# Mutating a minibinder against a bacterial HU protein

The target is a bacterial HU family DNA-binding protein.

Target sequence: MQKTDLIKQVAKAAEMSQADAAKAVNALIEVVTEALKNGEKVTITGFGTFEVRESAARTGTNPRTKEKITIAARKRPTFSPGSQLRDAVSGKSE

Starting binder: EEYSVAIEFRVNGTEEEYVARAESPEELKKEFEEMAKEVMEEIRGGDGDFEIEFDFDADDPKAMIELMFEMILIFISLLQ

Computed backbone of the complex, before any changes:
């Protein structure tokens, strides 16, 4: 789902124009951005938590290329999925 | 300019970290989609007990947050 598709679906669900939905979606992104810049968490219950977290340097792997990539220690945005989203991942296969 | 995303996850007691790096937002999103597919396969192949977290990194903090939202939407699309 791309941002433009999200906007269309928000417009349909909230019964508003796509122009108004675009404004709302963009405002949501800006509000979350400002909260994270101020060191605040944003939690959407069931969906997840956005926060800025300070991480130590560490090494990960690109599963496609098998390249090892070192991630520098620094503050970075983090998203942690909430229970409804995690349930969707684990419970969809039947 | 470089962009990176990491997926930190634990399945069956094993902690793993996948990382992708790219020179453009579009390239990073493609790499992320492939990474997320691999993570989904590992989670679904496990016992259903898992933890997952996404870390995002770019030189421009505002662009980073926008890219973060786009990659979360890609991840959600894979759930369908």
């Amino acid at each position: 789902m791309q941002k433009t598709d999200l906007i269309k679906q928000v417009a349909k669900a909230a019964e508003m124009s796509q122009a108004d939905a675009a404004k709302a979606v963009n405002a949501l992104i800006e509000v979350v951005t400002e909260a994270l810049k101020n060191g605040e968490k944003v939690t959407i219950t069931g969906f997840g938590t956005f926060e800025v977290r300070e991480s130590a340097a560490r090494t990960g792997t690109n599963p496609r290329t098998k390249e090892k990539i070192t991630i520098a220690a620094r503050k970075r945005p983090t998203f942690s999925p909430g229970s409804q989203l995690r349930d969707a991942v684990s419970g969809k296969s039947e | 300019e470089e962009y990176s995303v990491a997926i930190e996850f634990r399945v069956n007691g094993t902690e793993e970290e996948y990382v992708a790096r790219a020179e453009s937002p579009e390239e990073l999103k493609k790499e992320f989609e492939e990474m997320a597919k691999e993570v989904m396969e590992e989670i679904r192949g496990g016992d259903g007990d898992f933890e997952i977290e996404f870390d995002f990194d770019a030189d421009d903090p505002k662009a980073m947050i926008e890219l973060m939202f786009e990659m979360i939407l890609i991840f959600i699309s894979l759930l369908q």

All structures and binding effects described here are computed, not measured.

## Mutant 1

Is the binder mutation D55→E tolerated without loss of affinity?

Result: Yes, and predicted affinity even improves. On strand 3, either acid forms a salt bridge with target R58, but the longer glutamate also hydrogen bonds to target S55, so extra reach may help. This mutant becomes the parent, the design on which further mutations are made.

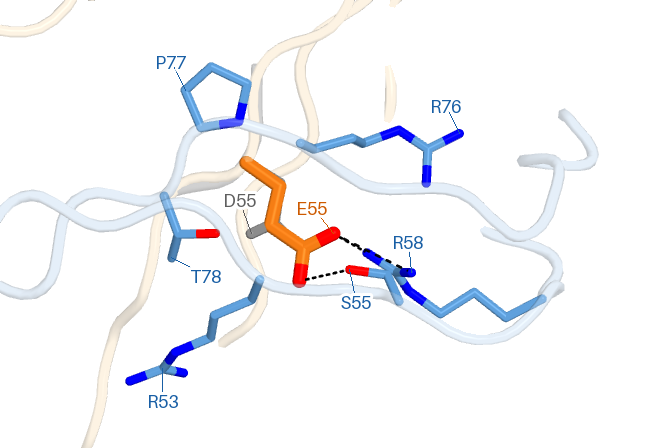
D55→E, with the old side chain gray, the new one orange, and target residues including S55 and R58 blue. Only one of the repeated predictions is pictured each time, with dashes for its possible hydrogen bonds; the text follows the consensus of the predictions, so the two can differ.

## Mutant 2

What does I76→L do to binding?

Result: It has essentially no predicted effect. On helix 2, leucine keeps isoleucine's contact with target F47 and adds target L85. Either isomer seems to suit this hydrophobic patch, and the parent stays.

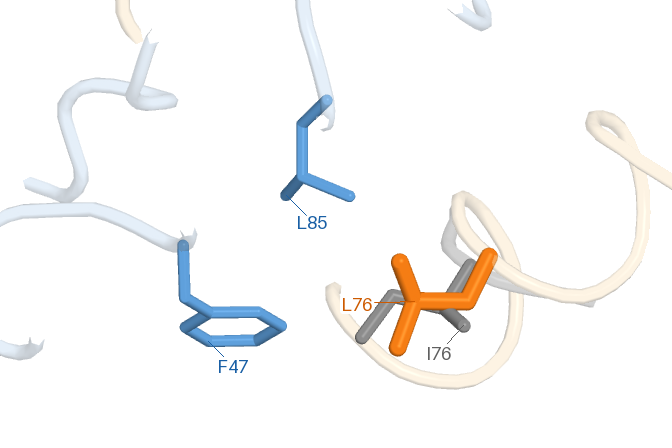
I76→L beside target F47 and L85.

## Mutant 3

Do E17→V, E53→S, P61→E and I72→V make the binder stick better?

Result: Yes, predicted binding improves. Binder V17 on strand 2 and S53 on strand 3 give up salt bridges to target R58 and R53 respectively, though V17 keeps the backbone hydrogen bond to target T61. On helix 2, E61 newly reaches target K37, and V72 exchanges target F50 for F47 while staying against F79. No single mutation can be credited, and all four enter the parent.

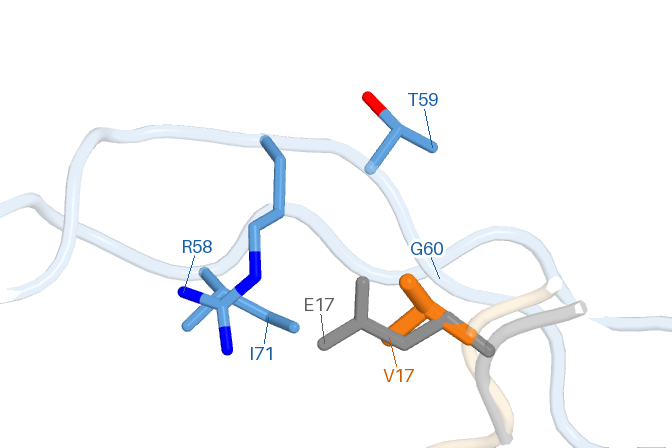
E17→V near target R58, T59, G60 and I71.

## Mutant 4

Can the binder take E8→W, I52→K and L79→Q without losing affinity?

Result: No, predicted affinity falls sharply. Tryptophan on strand 1 rests against target R58 but cannot keep the salt bridge. Lysine on strand 3 loses the packing against target P81, and glutamine on helix 2 retains only V89 of the target's L85, A88 and V89. Polar side chains probably suit these nonpolar surfaces poorly, though the three effects cannot be separated. None is kept.

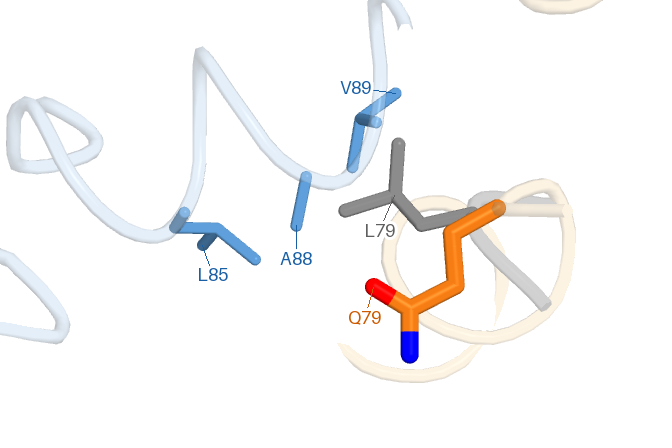
L79→Q beside target L85, A88 and V89.

## Mutant 5

How do F54→M, V72→L and L73→E affect binding?

Result: They impair it in the prediction. Methionine on strand 3 holds target F79 but loses P81, while binder L72 trades target F47 for F50. Binder L73 lay against target M1 and L6, whereas glutamate only grazes L6. Reduced hydrophobic packing is a plausible cause, and the parent stands.

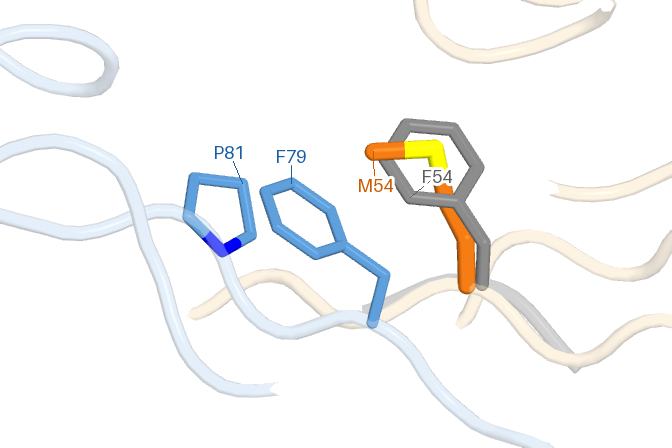
F54→M beside target F79 and P81.

## Mutant 6

Does Y18→F strengthen binding?

Result: No, predicted binding stays roughly where it was. Either ring on strand 2 lies against target P63, suggesting that the hydroxyl adds little. The parent keeps tyrosine.

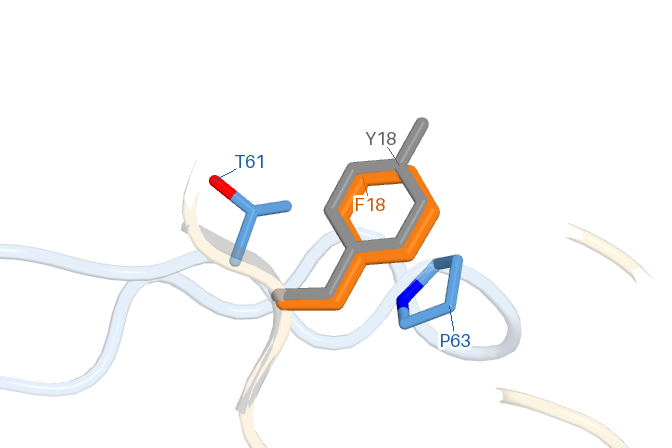
Y18→F near target T61 and P63.

## Mutant 7

Is I65→L tolerated?

Result: Yes, with predicted affinity about unchanged. This helix 2 position keeps target T33 and exchanges L36 for K37 and P77, apparently an even trade. The mutation is not carried forward.

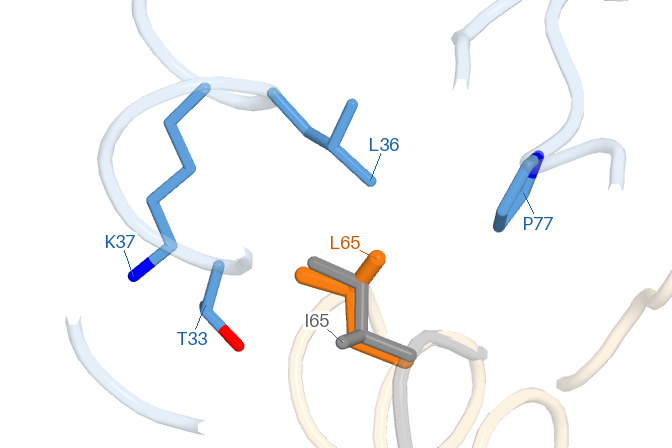
I65→L among target T33, L36, K37 and P77.

## Mutant 8

What is the effect of pairing I52→L with I65→L?

Result: Computed binding hardly changes. Binder L52 covers target P81 as isoleucine did, L65 swaps target L36 for P77, and binder F54 slips off target P81. Both mutations preserve size and hydrophobicity, which may explain the tolerance. The parent stays.

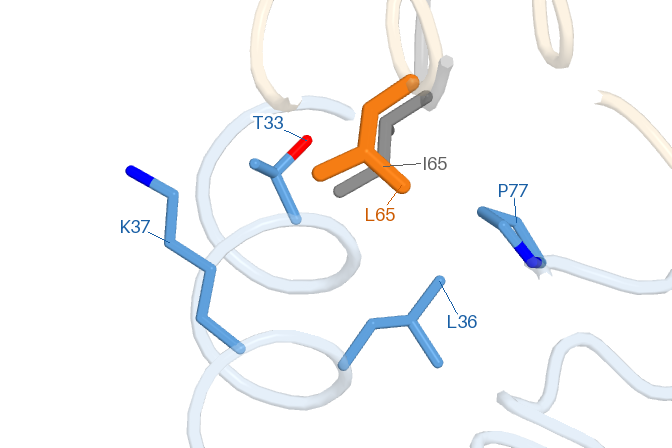
I65→L, one of the pair, with target T33, L36, K37 and P77.

## Mutant 9

Do F54→Y, F69→V and S77→W tighten the binder's hold?

Result: No, predicted binding is much worse. Tyrosine preserves the contacts with target F79 and P81. On helix 2, the small V69 keeps target I29 but loses V32 and F50, while bulky W77 presses on target M1 and Q9, where serine hardly made contact. An underfilled hydrophobic patch may be responsible, though F69→V is not tested alone. All three are dropped.

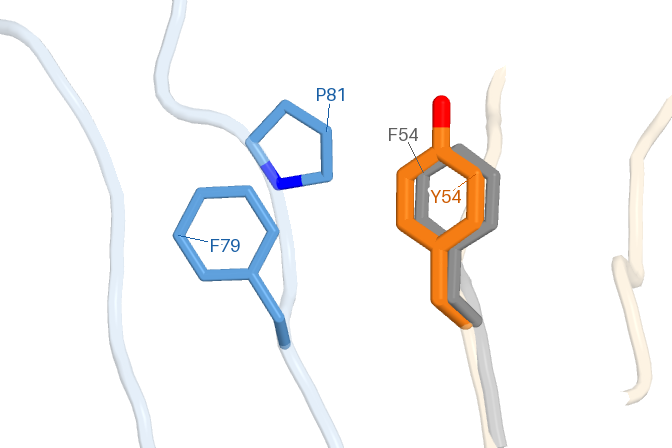
F54→Y beside target F79 and P81.

## Mutant 10

Does affinity survive M35→F, R44→Y and D57→N?

Result: No, a large loss is predicted. On helix 1, F35 still meets target P63, but Y44 hydrogen bonds only to the backbone of target V89, where arginine also reached A88. On strand 3, neutral N57 replaces salt bridges to target R74 and R76 with a hydrogen bond to R74. Losing charge beside these arginines probably contributes. The parent is unchanged.

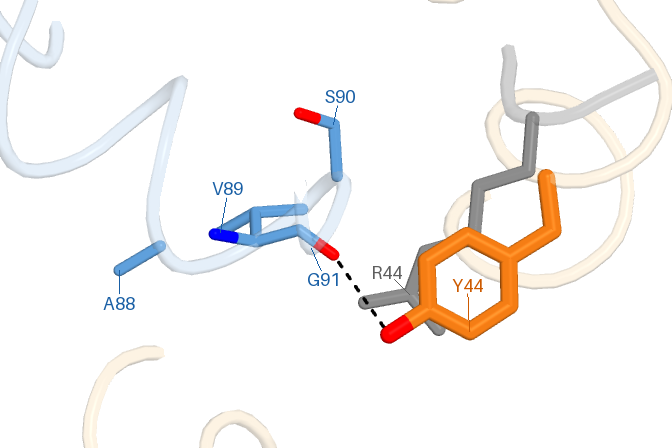
R44→Y near target A88, V89, S90 and G91.

## Mutant 11

What does E55→L do to binding?

Result: Little or nothing, by prediction. Leucine gives up the polar bonds to target S55 and R58 and lies against target R76 and T78. Packing may compensate, so a charge here appears dispensable. The parent keeps glutamate.

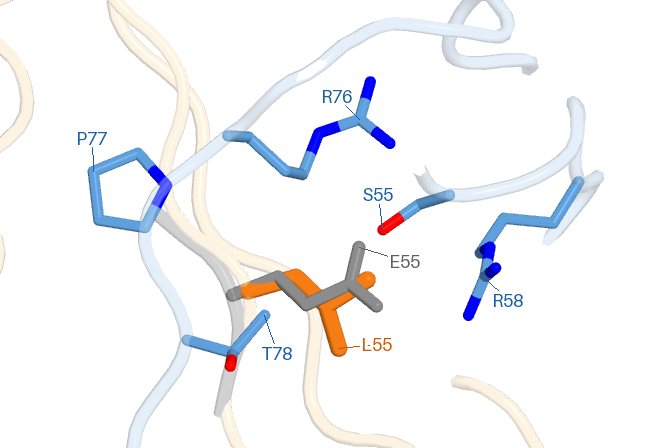
E55→L among target S55, R58, R76 and T78.

## Mutant 12

Does the binder stick better with R44→V, E55→D and F75→M?

Result: No, modelled binding is far weaker. Valine loses arginine's hydrogen bonds to the target backbone, and aspartate pairs with target R74 and R76 instead of R58. On helix 2, F75 covered target P81, L85 and V89, whereas methionine finds no lasting contact. The whole binder also shifts on the target, making blame hard to assign. None is kept.

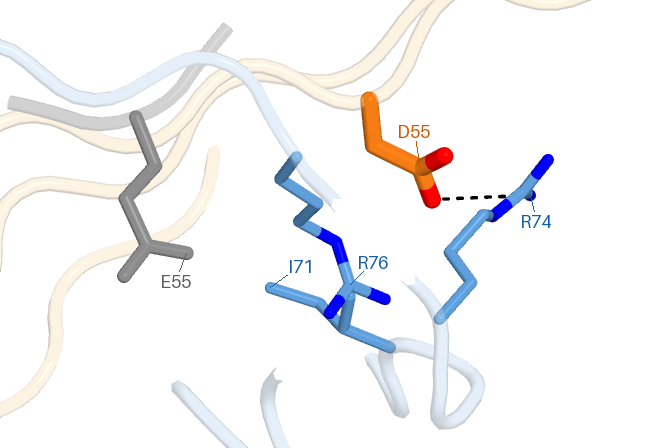
E55→D near target I71, R74 and R76, with the old binder overlaid on the new pose.

## Mutant 13

Is E55→F tolerated without loss of affinity?

Result: No, predicted affinity drops. The ring contacts target R58, R76 and T78 in place of glutamate's polar bonds. Leucine lost those bonds without penalty, so the ring's bulk or shape is the likelier problem. The parent stays.

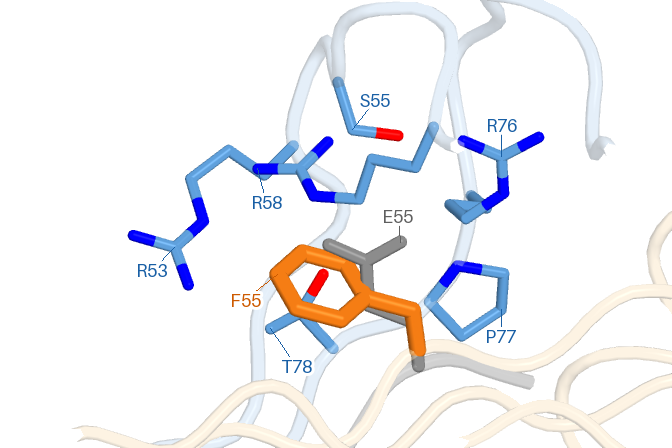
E55→F among target S55, R58, R76 and T78.

## Mutant 14

How does F56→I affect binding?

Result: It is predicted to impair it. The backbone hydrogen bond from this strand 3 residue to target P77 persists, so its own contacts do not explain the result. The effect may be indirect, since binder R44, F54 and L79 lose contacts with target A88, P81 and L85 respectively. Phenylalanine is retained.

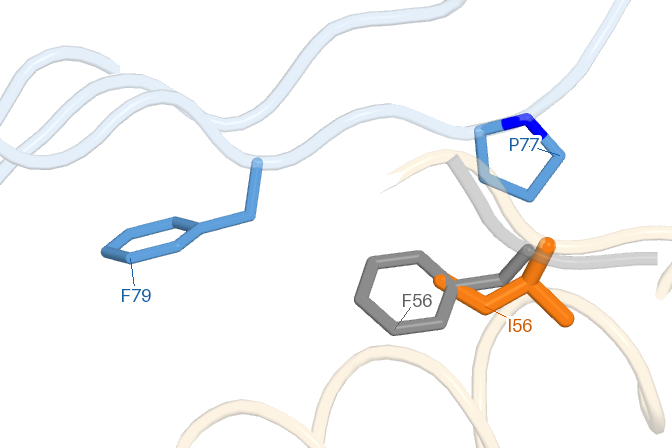
F56→I beside target P77 and F79.

## Mutant 15

Do D60→N and I65→L make the binder stick better?

Result: Yes, computed binding improves. Binder L65 keeps target T33 and L36 and adds K37 and P77. Loop position 60 has no stable target contact before or after. Since I65→L alone was neutral, D60→N seems to matter, by itself or in combination, perhaps by altering the loop before helix 2. Both join the parent.

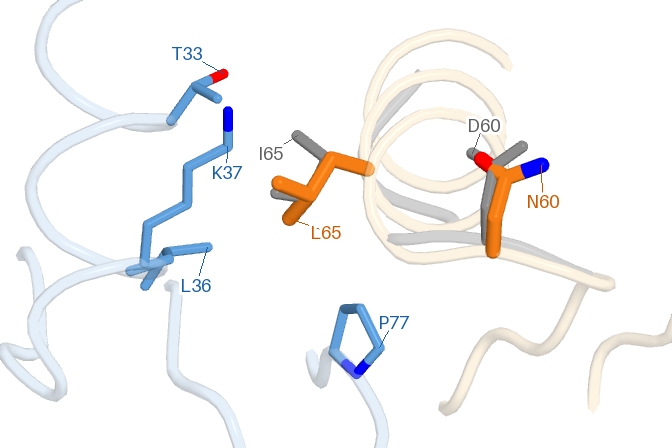
I65→L and D60→N with target T33, L36, K37 and P77.

## Mutant 16

Are V19→A, M64→A and I76→L tolerated together?

Result: Yes, and predicted affinity even rises. On strand 2, A19 loses target I71 but adds a backbone hydrogen bond to target N62 alongside the one to T61; a smaller side chain may let the backbones approach. On helix 2, A64 still touches target P77, and L76 adds target L85, as it did without benefit in mutant 2. All three enter the parent, their separate shares unknown.

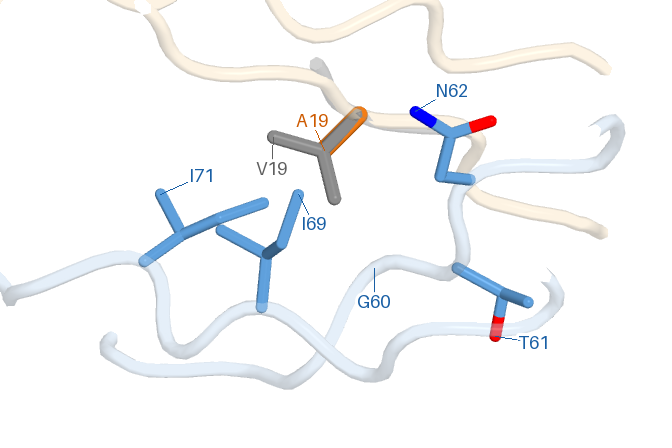
V19→A near target G60, T61, N62, I69 and I71.

## Mutant 17

What do R21→Q, R44→H, E61→V and L65→I do to binding?

Result: They weaken predicted binding. Binder Q21 on strand 2 still meets target I69, position 61 had little contact to lose, and I65 trades target K37 for T33. The shorter H44 loses the hydrogen bond to target A88 and the packing on V89, a possible cause. The parent stands.

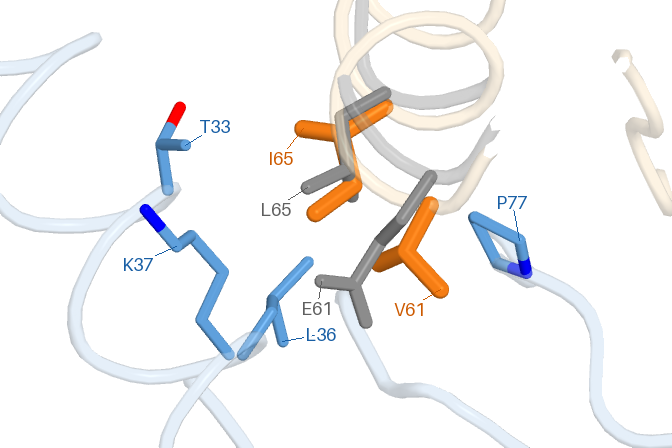
L65→I and E61→V with target T33, L36, K37 and P77.

## Mutant 18

Do F54→V, E55→H, L73→F and L79→M strengthen binding?

Result: No, predicted binding is far worse. Binder V54 loses the backbone hydrogen bond to target F79 and the packing on F79 and P81. Histidine forfeits glutamate's bonds to target R53, S55 and R58. Binder F73 leaves target Q2 and gains L6 and I29, while M79 loses target A88. Disrupted pairing along strand 3 is a reasonable guess at the cause. None is kept.

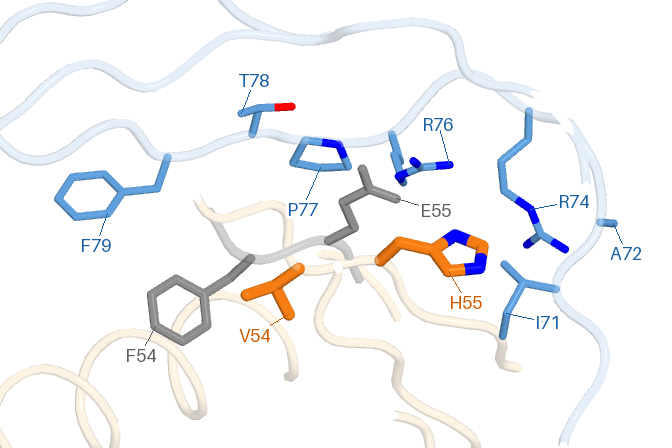
E55→H and F54→V near target R76, P77, T78 and F79.

## The resulting design

Mutant 16 is the best overall, with far better predicted binding than the starting binder. It carries E17→V, V19→A, E53→S, D55→E, D60→N, P61→E, M64→A, I65→L, I72→V and I76→L.

Final binder: EEYSVAIEFRVNGTEEVYAARAESPEELKKEFEEMAKEVMEEIRGGDGDFEISFEFDADNEKAALELMFEMVLIFLSLLQ

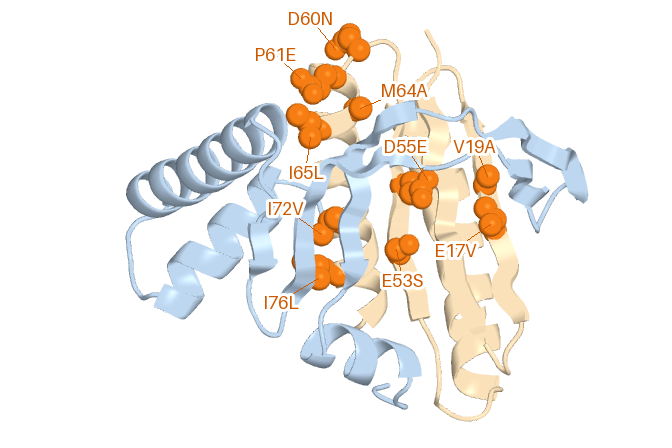
The final complex, with the target pale blue, the binder pale orange and side chains that differ from the start as orange spheres.

## What this target wants

The predictions favor backbone pairing at two sites: binder positions 17 and 19 with target T61 and N62, and binder 54 and 56 with target F79 and P77. Small side chains suit the first site, and phenylalanines the second.

They also favor a hydrophobic face on helix 2, with binder F69 against target I29, V32 and F50, and binder F75, L76 and L79 around target L85 and V89. Nearby, binder R44 hydrogen bonds to the target backbone. Leucine and isoleucine are about interchangeable at binder positions 52, 65 and 76.

Acids at binder positions 8, 55 and 57 complement the target's arginines. At 55, glutamate outperforms aspartate and phenylalanine, although leucine does about as well.

The clearest mutations to avoid are E55→F and F56→I, each unfavorable alone. On the weaker evidence of combined mutations, the predictions also disfavor polar residues at binder positions 52, 73 and 79, and replacing binder E8, R44, F54, D57, F69 or F75.